# Mutating a helical minibinder against CheD

The target is CheD, a probable bacterial chemoreceptor glutamine deamidase: MREVRRVGMADLAVGKSPVVLMTIGLGSCVGVALYDPRARIGGLAHIMLPQADGAAVSNPAKFADTALPLLVRNLEALGAVAGRLTAKVAGGAQMFQLARPTETMRIGERNTAAVLAWLRAAGIPLLAQDTGGNWGRTVELDTETGELLVRTITHGEKTL

The starting binder is a 64-residue minibinder: MSFYEKYRKSERLAILRTQLEELEFFMEYLRERAGSDEESEENLEQAESAYEEIKSKIEDLLNQ

Backbone model:
Amino acid sequence: MREVRRVGMADLAVGKSPVVLMTIGLGSCVGVALYDPRARIGGLAHIMLPQADGAAVSNPAKFADTALPLLVRNLEALGAVAGRLTAKVAGGAQMFQLARPTETMRIGERNTAAVLAWLRAAGIPLLAQDTGGNWGRTVELDTETGELLVRTITHGEKTL
Amino acid sequence: MSFYEKYRKSERLAILRTQLEELEFFMEYLRERAGSDEESEENLEQAESAYEEIKSKIEDLLNQ
């Protein structure tokens, strides 16, 4: 039976094969899975907000712009090579119908955009994504295979 | 309770609880920015309504 490590909201973890990294309840939050297929080392972040605004330095895992560099550093510390990392992304839903949403209130879209922009700037290939919609997602990164299982209550399952 | 049924219930609870945490954070931001403008107050009212709806769903699940 393989070890499963749960990543909470505004948190991140890394692990070597055969560990499974999982996080539950991605609504507007975005799950970012990074994986080195040669080393079989993966990492998972559960990101809440797109950008640190200087106020939340105490928890860098909360924001895309601070969480993703930290995730890469933790992967490297475990033996991964940054140049081999690939990415899969899930979450970023619009869970609540707002009467007149402003740009600041489209948090799921903003989280997704921030993550994708960061990955592009870092040169990390995005292999797959399952973002948007209006439903919650649970994801499991299998560090043995690099597959990201995405489960929903109302919209089935898929493997990225 | 079968493994499948128990697993789905606990997963649904975890999702709902995470949504409550997201809404609490969202409402805090809206309250800090709520001034006199109509749009911010409408969005806060909608977020508060969604919060109560999710709380009710959690209570219903816990009573099953």
């Amino acid at each position: 039976m393989r070890e499963v490590r749960r990543v909470g909201m505004a948190d991140l973890a890394v692990g070597k094969s055969p560990v499974v990294l999982m996080t539950i309840g991605l609504g507007s939050c975005v799950g970012v899975a990074l994986y080195d297929p040669r080393a079989r080392i993966g990492g998972l972040a559960h990101i809440m907000l797109p950008q640190a605004d200087g106020a939340a330095v105490s928890n860098p895992a909360k924001f895309a712009d601070t969480a993703l560099p930290l995730l890469v550093r933790n992967l490297e510390a475990l033996g991964a090579v940054a140049g081999r990392l690939t990415a899969k992304v899930a979450g970023g839903a619009q869970m609540f119908q707002l009467a007149r949403p402003t740009e600041t209130m489209r948090i799921g879209e903003r989280n997704t955009a921030a993550v994708l922009a960061w990955l592009r700037a870092a040169g990390i290939p995005l292999l797959a994504q399952d973002t948007g919609g209006n439903w919650g997602r649970t994801v499991e990164l299998d560090t043995e295979t690099g597959e990201l299982l995405v489960r929903t209550i109302t919209h089935g399952e898929k493997t990225l | 309770m079968s493994f499948y049924e128990k697993y789905r219930k606990s997963e649904r609870l975890a999702i709902l609880r995470t949504q409550l945490e997201e809404l609490e954070f969202f409402m805090e931001y809206l309250r800090e920015r709520a001034g006199s403008d109509e749009e911010s107050e409408e969005n806060l009212e909608q977020a508060e309504s969604a919060y109560e709806e999710i709380k009710s769903k959690i209570e219903d699940l816990l009573n099953q």

The site on the target spans strand residues such as Ile24, Gly25 and Thr138, loops containing Met9, Gly27 to Cys29, Met48 to Asp53 and Met95 to Thr102, and helical residues including Met105 and Ile107. All structures here, and all gains, losses and ties, come from computation rather than measurement.

Each candidate is built on, and compared with, the best design so far, called the working design. At first this is the starting binder, which cannot be placed on the target with confidence.

Candidate 1. Y7H+E11Y+E39Q makes predicted binding no different. On the binder's first helix, Tyr11 lies against target Thr138 and hydrogen-bonds to it, while His7 finds no lasting partner. On the second helix, Gln39 rests on target Arg100. These contacts bring no evident advantage, so the starting binder stays.

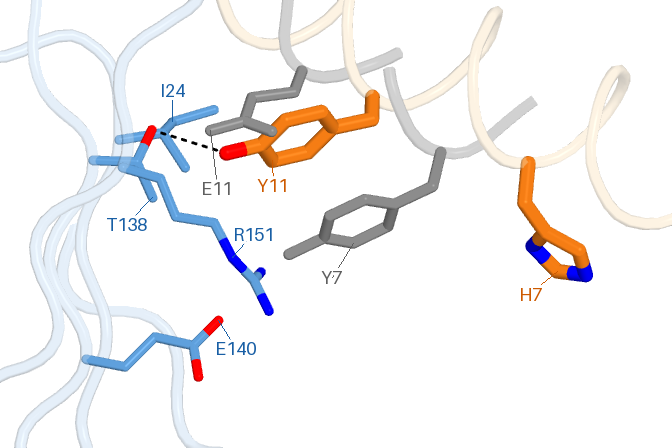
E11Y and Y7H near target Ile24, Thr138, Glu140 and Arg151, with old side chains gray, new ones orange and target residues blue. These views use one predicted model apiece and draw its polar contacts as dashes; the description keeps to bonds found in a majority of the models.

Candidate 2. With E11Q+F25A+E53P, binding is expected to increase. Ala25, on the first helix, sits against target Met48, whereas Gln11 and Pro53 make no steady contact. Replacing a bulky ring with a methyl group may let the helix approach more closely, but the three mutations are not tested separately. This becomes the working design.

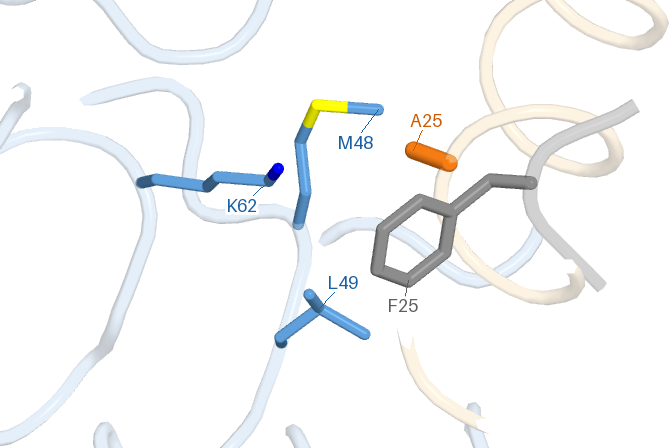
F25A beside target Met48, Leu49 and Lys62.

Candidate 3. Predicted affinity following L30E+E42D decreases, and the binder's placement becomes uncertain. Leu30 had grazed target Thr104 and Met105, and Glu42 had formed a salt bridge with target Arg100. A charge near the methionine could be costly, as could a shorter acid at position 42; this pair cannot distinguish them. Neither is kept.

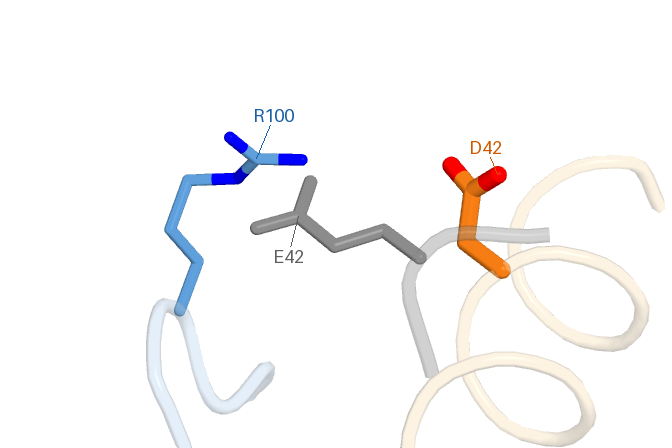
E42D beside target Arg100.

Candidate 4. The computed effect of T18A on binding is favorable. Ala18 lies against target Met9 and Gly25, as the threonine did. Elsewhere, binder Glu28 gains a salt bridge with target Lys62, and binder Ile15 leaves target Ile153. Glycine exposes the target's backbone, so a small, unbranched neighbor plausibly fits better here. Ala18 is carried forward.

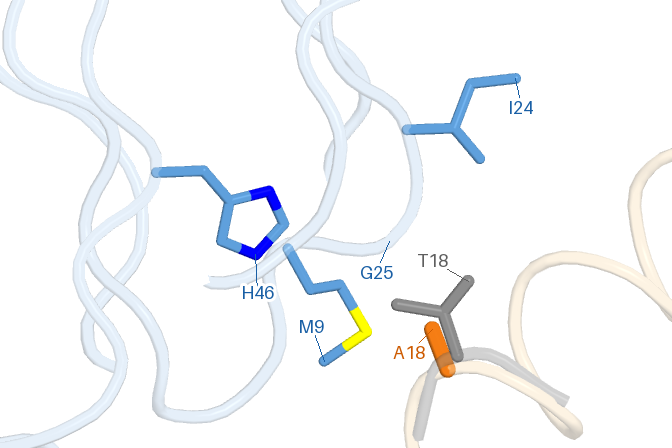
T18A with target Met9, Ile24, Gly25 and His46.

Candidate 5. The binder bearing I15H+Q19R is predicted to stick far better than the working design. Ile15 touched only target Gly136; His15 nestles among target Ile24, Gly25, Gly136, Arg137 and Ile153 and hydrogen-bonds to Thr138. Arg19 keeps the glutamine's contact with target Met95 and adds a hydrogen bond to the Gly25 backbone. Both seem to suit a surface that mixes nonpolar patches with polar groups. Although binder Glu22 loses a hydrogen bond to target Ser28 and contact with Met48, both mutations are adopted.

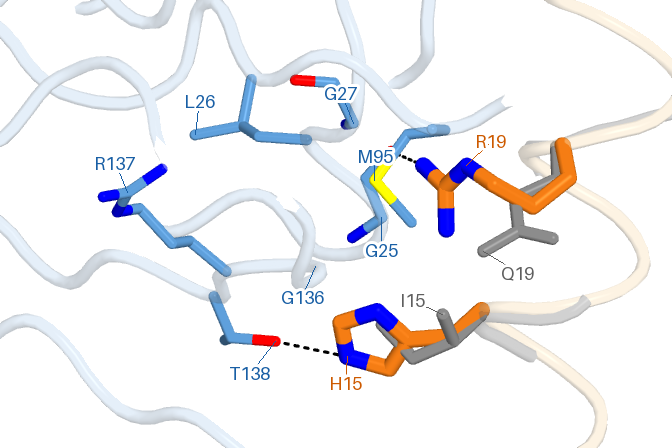
I15H and Q19R among target Gly25 to Gly27, Met95 and Gly136 to Thr138.

Candidate 6. Swap in L23F+Y29F+E42M and the binder is modelled as much weaker. Phe23 still meets target Phe96, and Met42 leans on target Arg100. Tyr29, however, had touched target Leu49, Pro50 and Phe63 and hydrogen-bonded to Arg110; Phe29 retains only Leu49. Binder Arg33 also loses its bond to the target Gln51 backbone. The missing hydroxyl is a likely contributor, and the set is discarded.

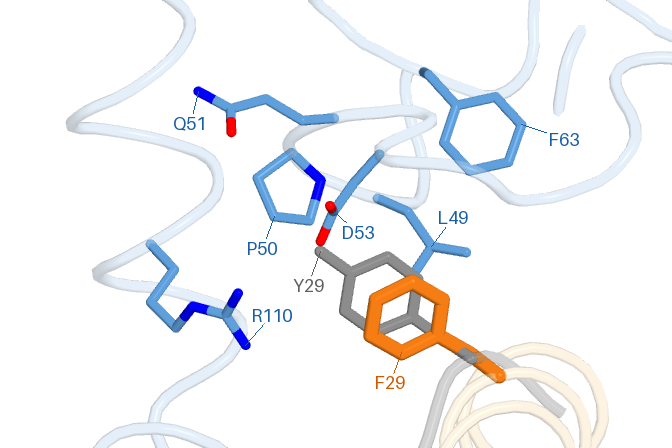
Y29F with target Leu49, Pro50, Gln51, Asp53, Phe63 and Arg110.

Candidate 7. E39K+E42S leaves predicted binding unchanged. On the second helix, Glu39 only brushed target Thr102 and Thr104, and Glu42 only brushed target Arg100. Neither replacement makes a steady contact, which suggests that these acids contribute little here. The working design stands.

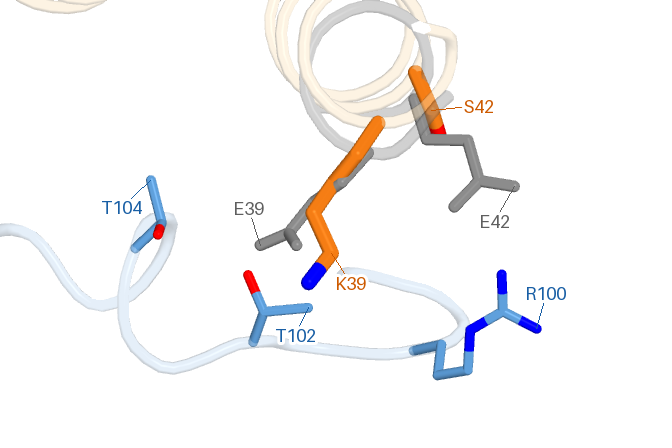
E39K and E42S near target Arg100, Thr102 and Thr104.

Candidate 8. With E42D alone, binding is expected to stay level. Asp42 turns a glancing contact with target Arg100 into packing and a salt bridge, but ion pairs at an interface's edge often barely repay the water they displace. The mutation is not kept. The tie points toward L30E as the problem in candidate 3, although the background has since changed.

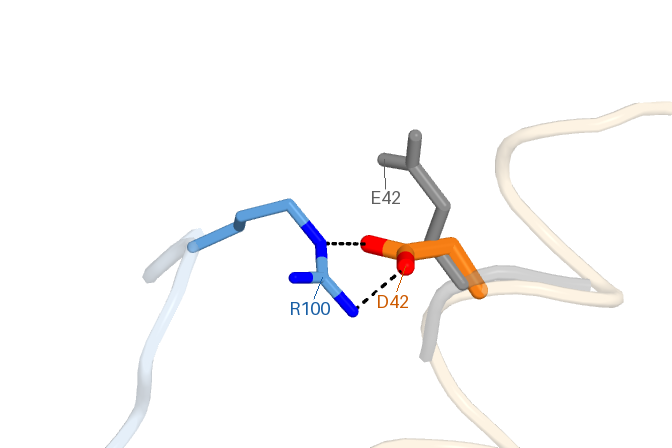
E42D next to target Arg100.

Candidate 9. Predicted affinity following Q11N+A47V falls sharply. Gln11 had skimmed target Ile24, Thr138 and Ile153, and Asn11 skims only the last. Val47 presses on target Met105 more than alanine did, while binder Glu22 loses its packing against target Ser28. Valine's early branching is awkward in a helix, but these small contact changes do not explain so large a drop. Both are left behind.

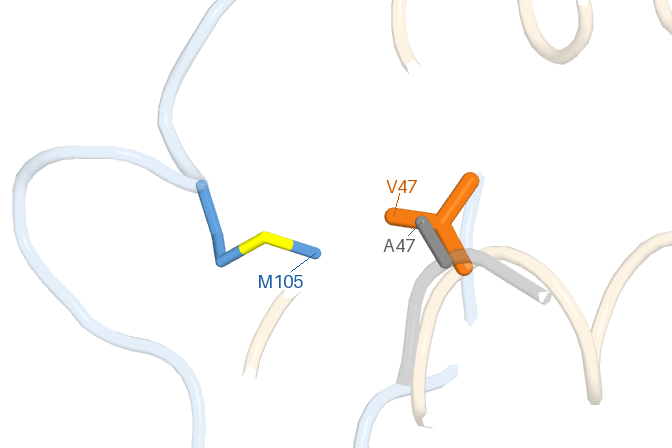
A47V beside target Met105.

Candidate 10. The computed effect of A18S+R19I+Q46W is strongly unfavorable, and no reliable arrangement of the complex remains. Ser18 brings a hydroxyl to the snug spot by target Met9, and Ile19 cannot hydrogen-bond to target Gly25. Gln46 had touched target Leu98 and bonded to the backbone of Ala99 and Arg100, a role that bulky tryptophan is unlikely to fill. Any of these could be responsible, and none is retained.

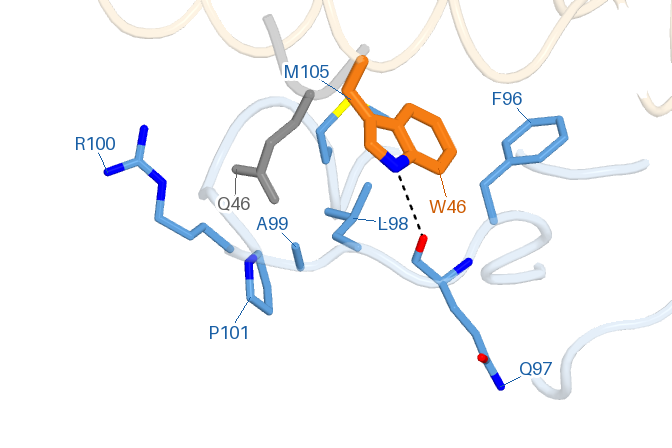
Q46W with target Phe96 to Pro101 and Met105.

Candidate 11. The binder bearing R33E+E39K+I54K is predicted to stick far worse. Arg33 had formed a salt bridge with target Asp53 and hydrogen bonds to the backbone of Gln51 and Ala52; Glu33 instead puts a negative charge beside that aspartate. Lys54 gains a bond to the target Met95 backbone, Lys39 has no steady partner, and binder Ala18 slips off target Met9 and Gly25. Charge repulsion is the most natural explanation, and the candidate is dropped.

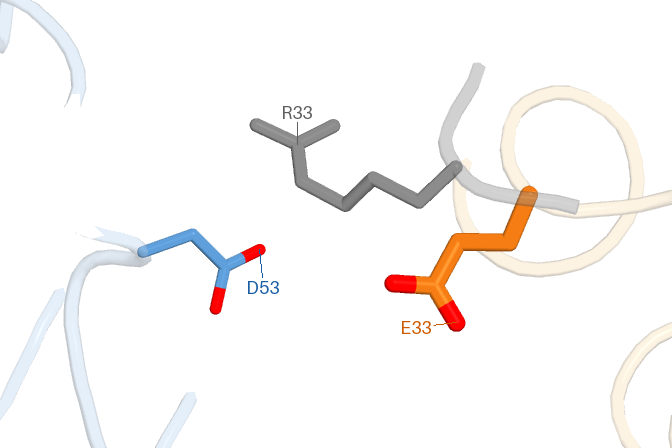
R33E near target Asp53, with the old binder laid onto the new pose.

Candidate 12. Swap in A18T and the binder ends up weaker in the model. Thr18 still touches target Met9 and Gly25, but binder Glu22 no longer packs against target Ser28. This mirrors candidate 4 and supports the idea that the extra bulk disturbs the seating of the first helix. Ala18 stays.

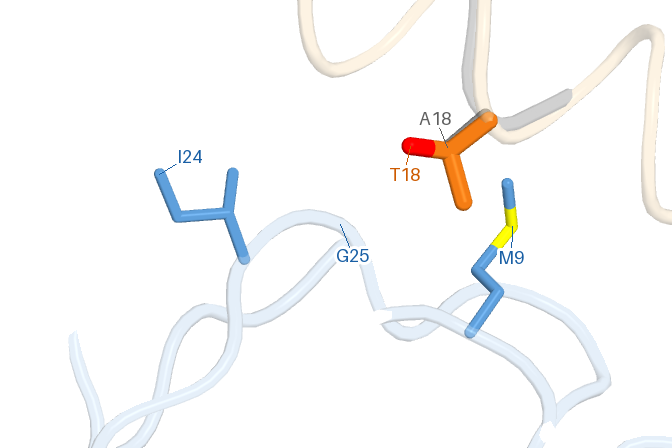
A18T with target Met9, Ile24 and Gly25.

Candidate 13. R19W+L23E+A47L makes predicted binding much weaker. Trp19 spreads over target Met95, Trp135 and Gly136 but gives up the bond to Gly25. Glu23 places a charge against target Phe96, where leucine was a natural match, and Leu47 reaches target Phe96 and Met105. The binder shifts, pulling its His15 and Ala18 off target Gly25. The new hydrophobic contacts apparently cannot compensate, and the set is rejected.

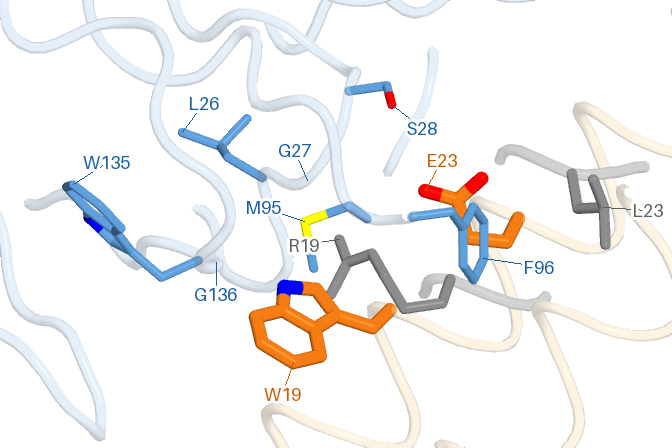
R19W and L23E among target Leu26 to Ser28, Met95, Phe96, Trp135 and Gly136.

Candidate 14. With E22L, binding is expected to match the working design. Glu22 had hydrogen-bonded to the backbone of target Gly27, Ser28 and Cys29. Leu22 cannot, but it stays against Ser28 and Cys29 and reaches target Met48, Phe96 and Ile107. Binder Arg19 also loses its bond to target Gly25. Nonpolar packing seems to offset the lost polar contacts, and Glu22 remains.

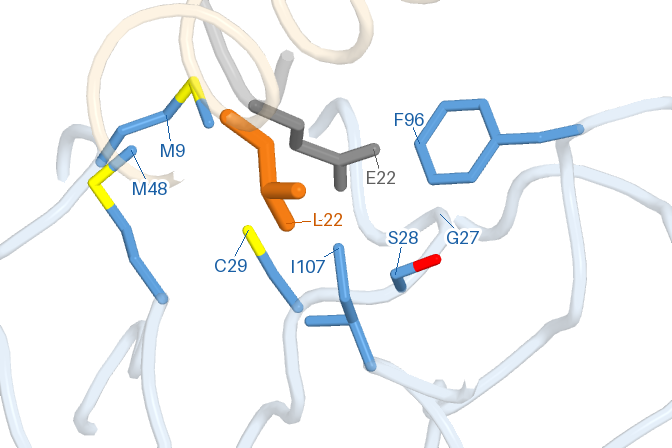
E22L with target Met9, Gly27 to Cys29, Met48, Phe96 and Ile107.

Candidate 15. Predicted affinity following R19T+F26L+E39K drops steeply. Short Thr19 barely reaches target Met95 and Phe96 and has no bond to Gly25. Leu26 meets target Met105 and Ile107 as phenylalanine did, with less bulk, and Lys39 stays free. Binder His15 loses its bond to target Thr138, and binder Tyr29 leaves target Pro50 and Phe63. The first helix appears loosened along its length, so nothing is carried forward.

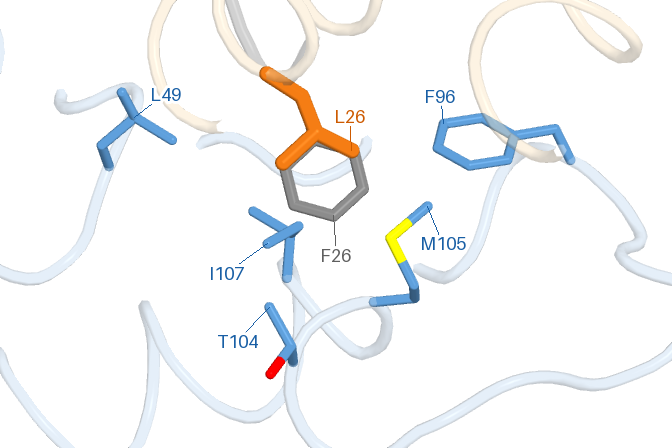
F26L with target Leu49, Phe96, Thr104, Met105 and Ile107.

Candidate 16. The computed effect of H15R+R33K+I54Y is unfavorable. Of histidine's target partners, Arg15 keeps only Ile153. Lys33 preserves the salt bridge with target Asp53 but not the neighboring backbone bonds, while Tyr54 gains a bond to the target Met95 backbone. Shape and hydrogen bonding probably matter at positions 15 and 33, beyond simply being polar. The working design is unchanged.

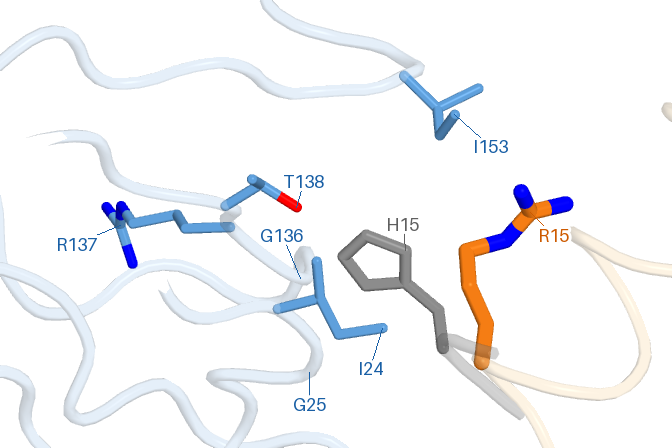
H15R among target Ile24, Gly25, Gly136 to Thr138 and Ile153.

Candidate 17. The binder bearing R19Y+A47V is predicted to stick much less well. Tyr19 lies on target Met95 and Phe96 without bonding to Gly25, and Val47 again presses on target Met105. Binder His15 leaves target Gly25, and binder Ala18 leaves target Met9. Every replacement of Arg19 has accompanied a large loss, though always with other mutations, and valine at 47 is also suspect. Neither is kept.

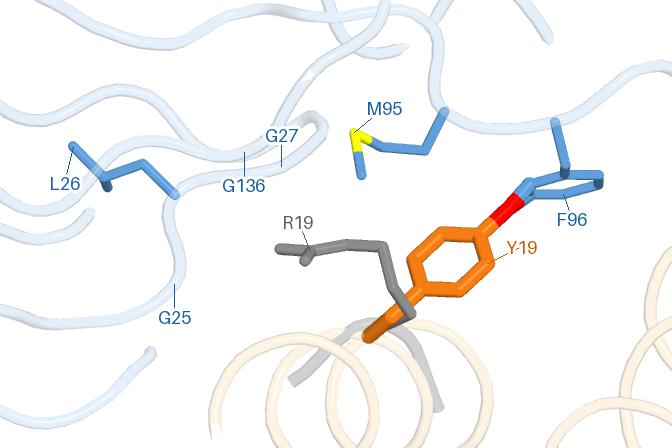
R19Y with target Gly25 to Gly27, Met95, Phe96 and Gly136.

Candidate 18. Swap in E39K+N43E+A47L and the binder is modelled as stronger. Glu43 keeps asparagine's hydrogen bond to target Thr102 and contact with Met105, and now also packs against Thr102 and Thr104. Leu47 reaches target Leu98 and Met105, where alanine hardly touched, and Lys39 settles on target Thr102. Longer side chains seem to fill out the second helix's interface, although no single mutation can be credited. Leu47 also appeared in candidate 13, so its companions evidently matter. All three enter the working design.

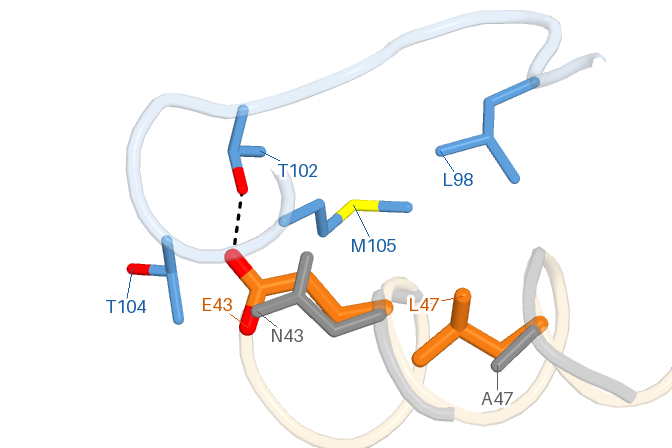
N43E and A47L with target Leu98, Thr102, Thr104 and Met105.

Candidate 19. P53R makes no difference to predicted binding. Pro53 had no steady target contact, while Arg53 hydrogen-bonds to the target Gln97 backbone. Binder Leu47 loses contact with target Leu98, perhaps cancelling any benefit. Pro53 stays.

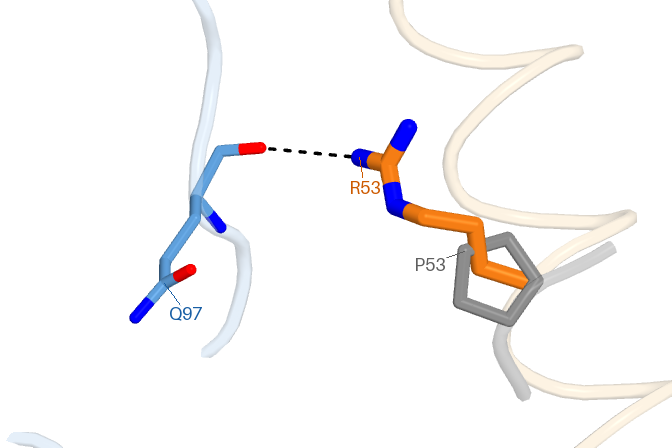
P53R beside target Gln97.

The best design overall is candidate 18, which carries E11Q+I15H+T18A+Q19R+F25A+E39K+N43E+A47L+E53P. It has a confidently modelled interface and is predicted to bind far better than the starting binder.

Its sequence is: MSFYEKYRKSQRLAHLRARLEELEAFMEYLRERAGSDEKSEEELEQLESAYEPIKSKIEDLLNQ

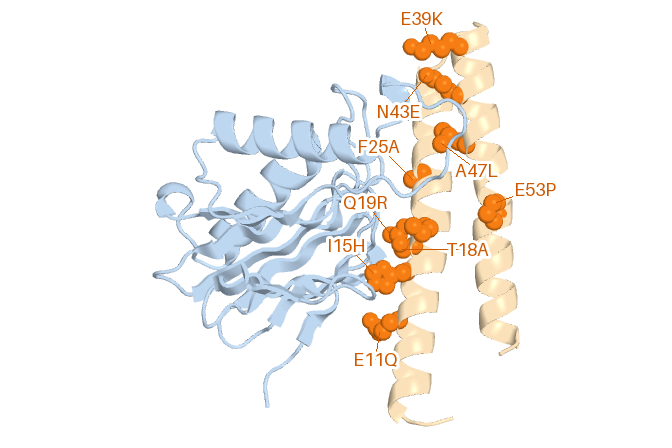
The final complex, with the target pale blue, the binder pale orange and side chains that differ from the start as orange spheres.

For this target, the predictions favor a first helix that sits close to the surface and hydrogen-bonds to exposed backbone. The clearest single preference is for alanine over threonine at binder position 18, against target Met9 and Gly25. Evidence from combined mutations supports histidine at 15 by target Thr138, arginine at 19 reaching target Gly25, and a small residue at 25 by target Met48. It also supports tyrosine at 29 on target Leu49, Pro50 and Phe63, and arginine at 33 facing target Asp53. Binder Leu23 and Phe26 cover the nonpolar patch of target Phe96, Met105 and Ile107, while position 22 accepts either glutamate or leucine.

On the second helix, the predictions favor Gln46 bonding to the target backbone at Ala99 and Arg100, with Lys39, Glu43 and Leu47 together covering target Leu98, Thr102, Thr104 and Met105. Added polar contacts at binder positions 42 and 53 bring no expected gain. The changes to avoid, mostly inferred from combinations, are extra bulk at 18, loss of arginine at 19, loss of the hydroxyl at 29, acids at 23, 30 or 33, and valine at 47.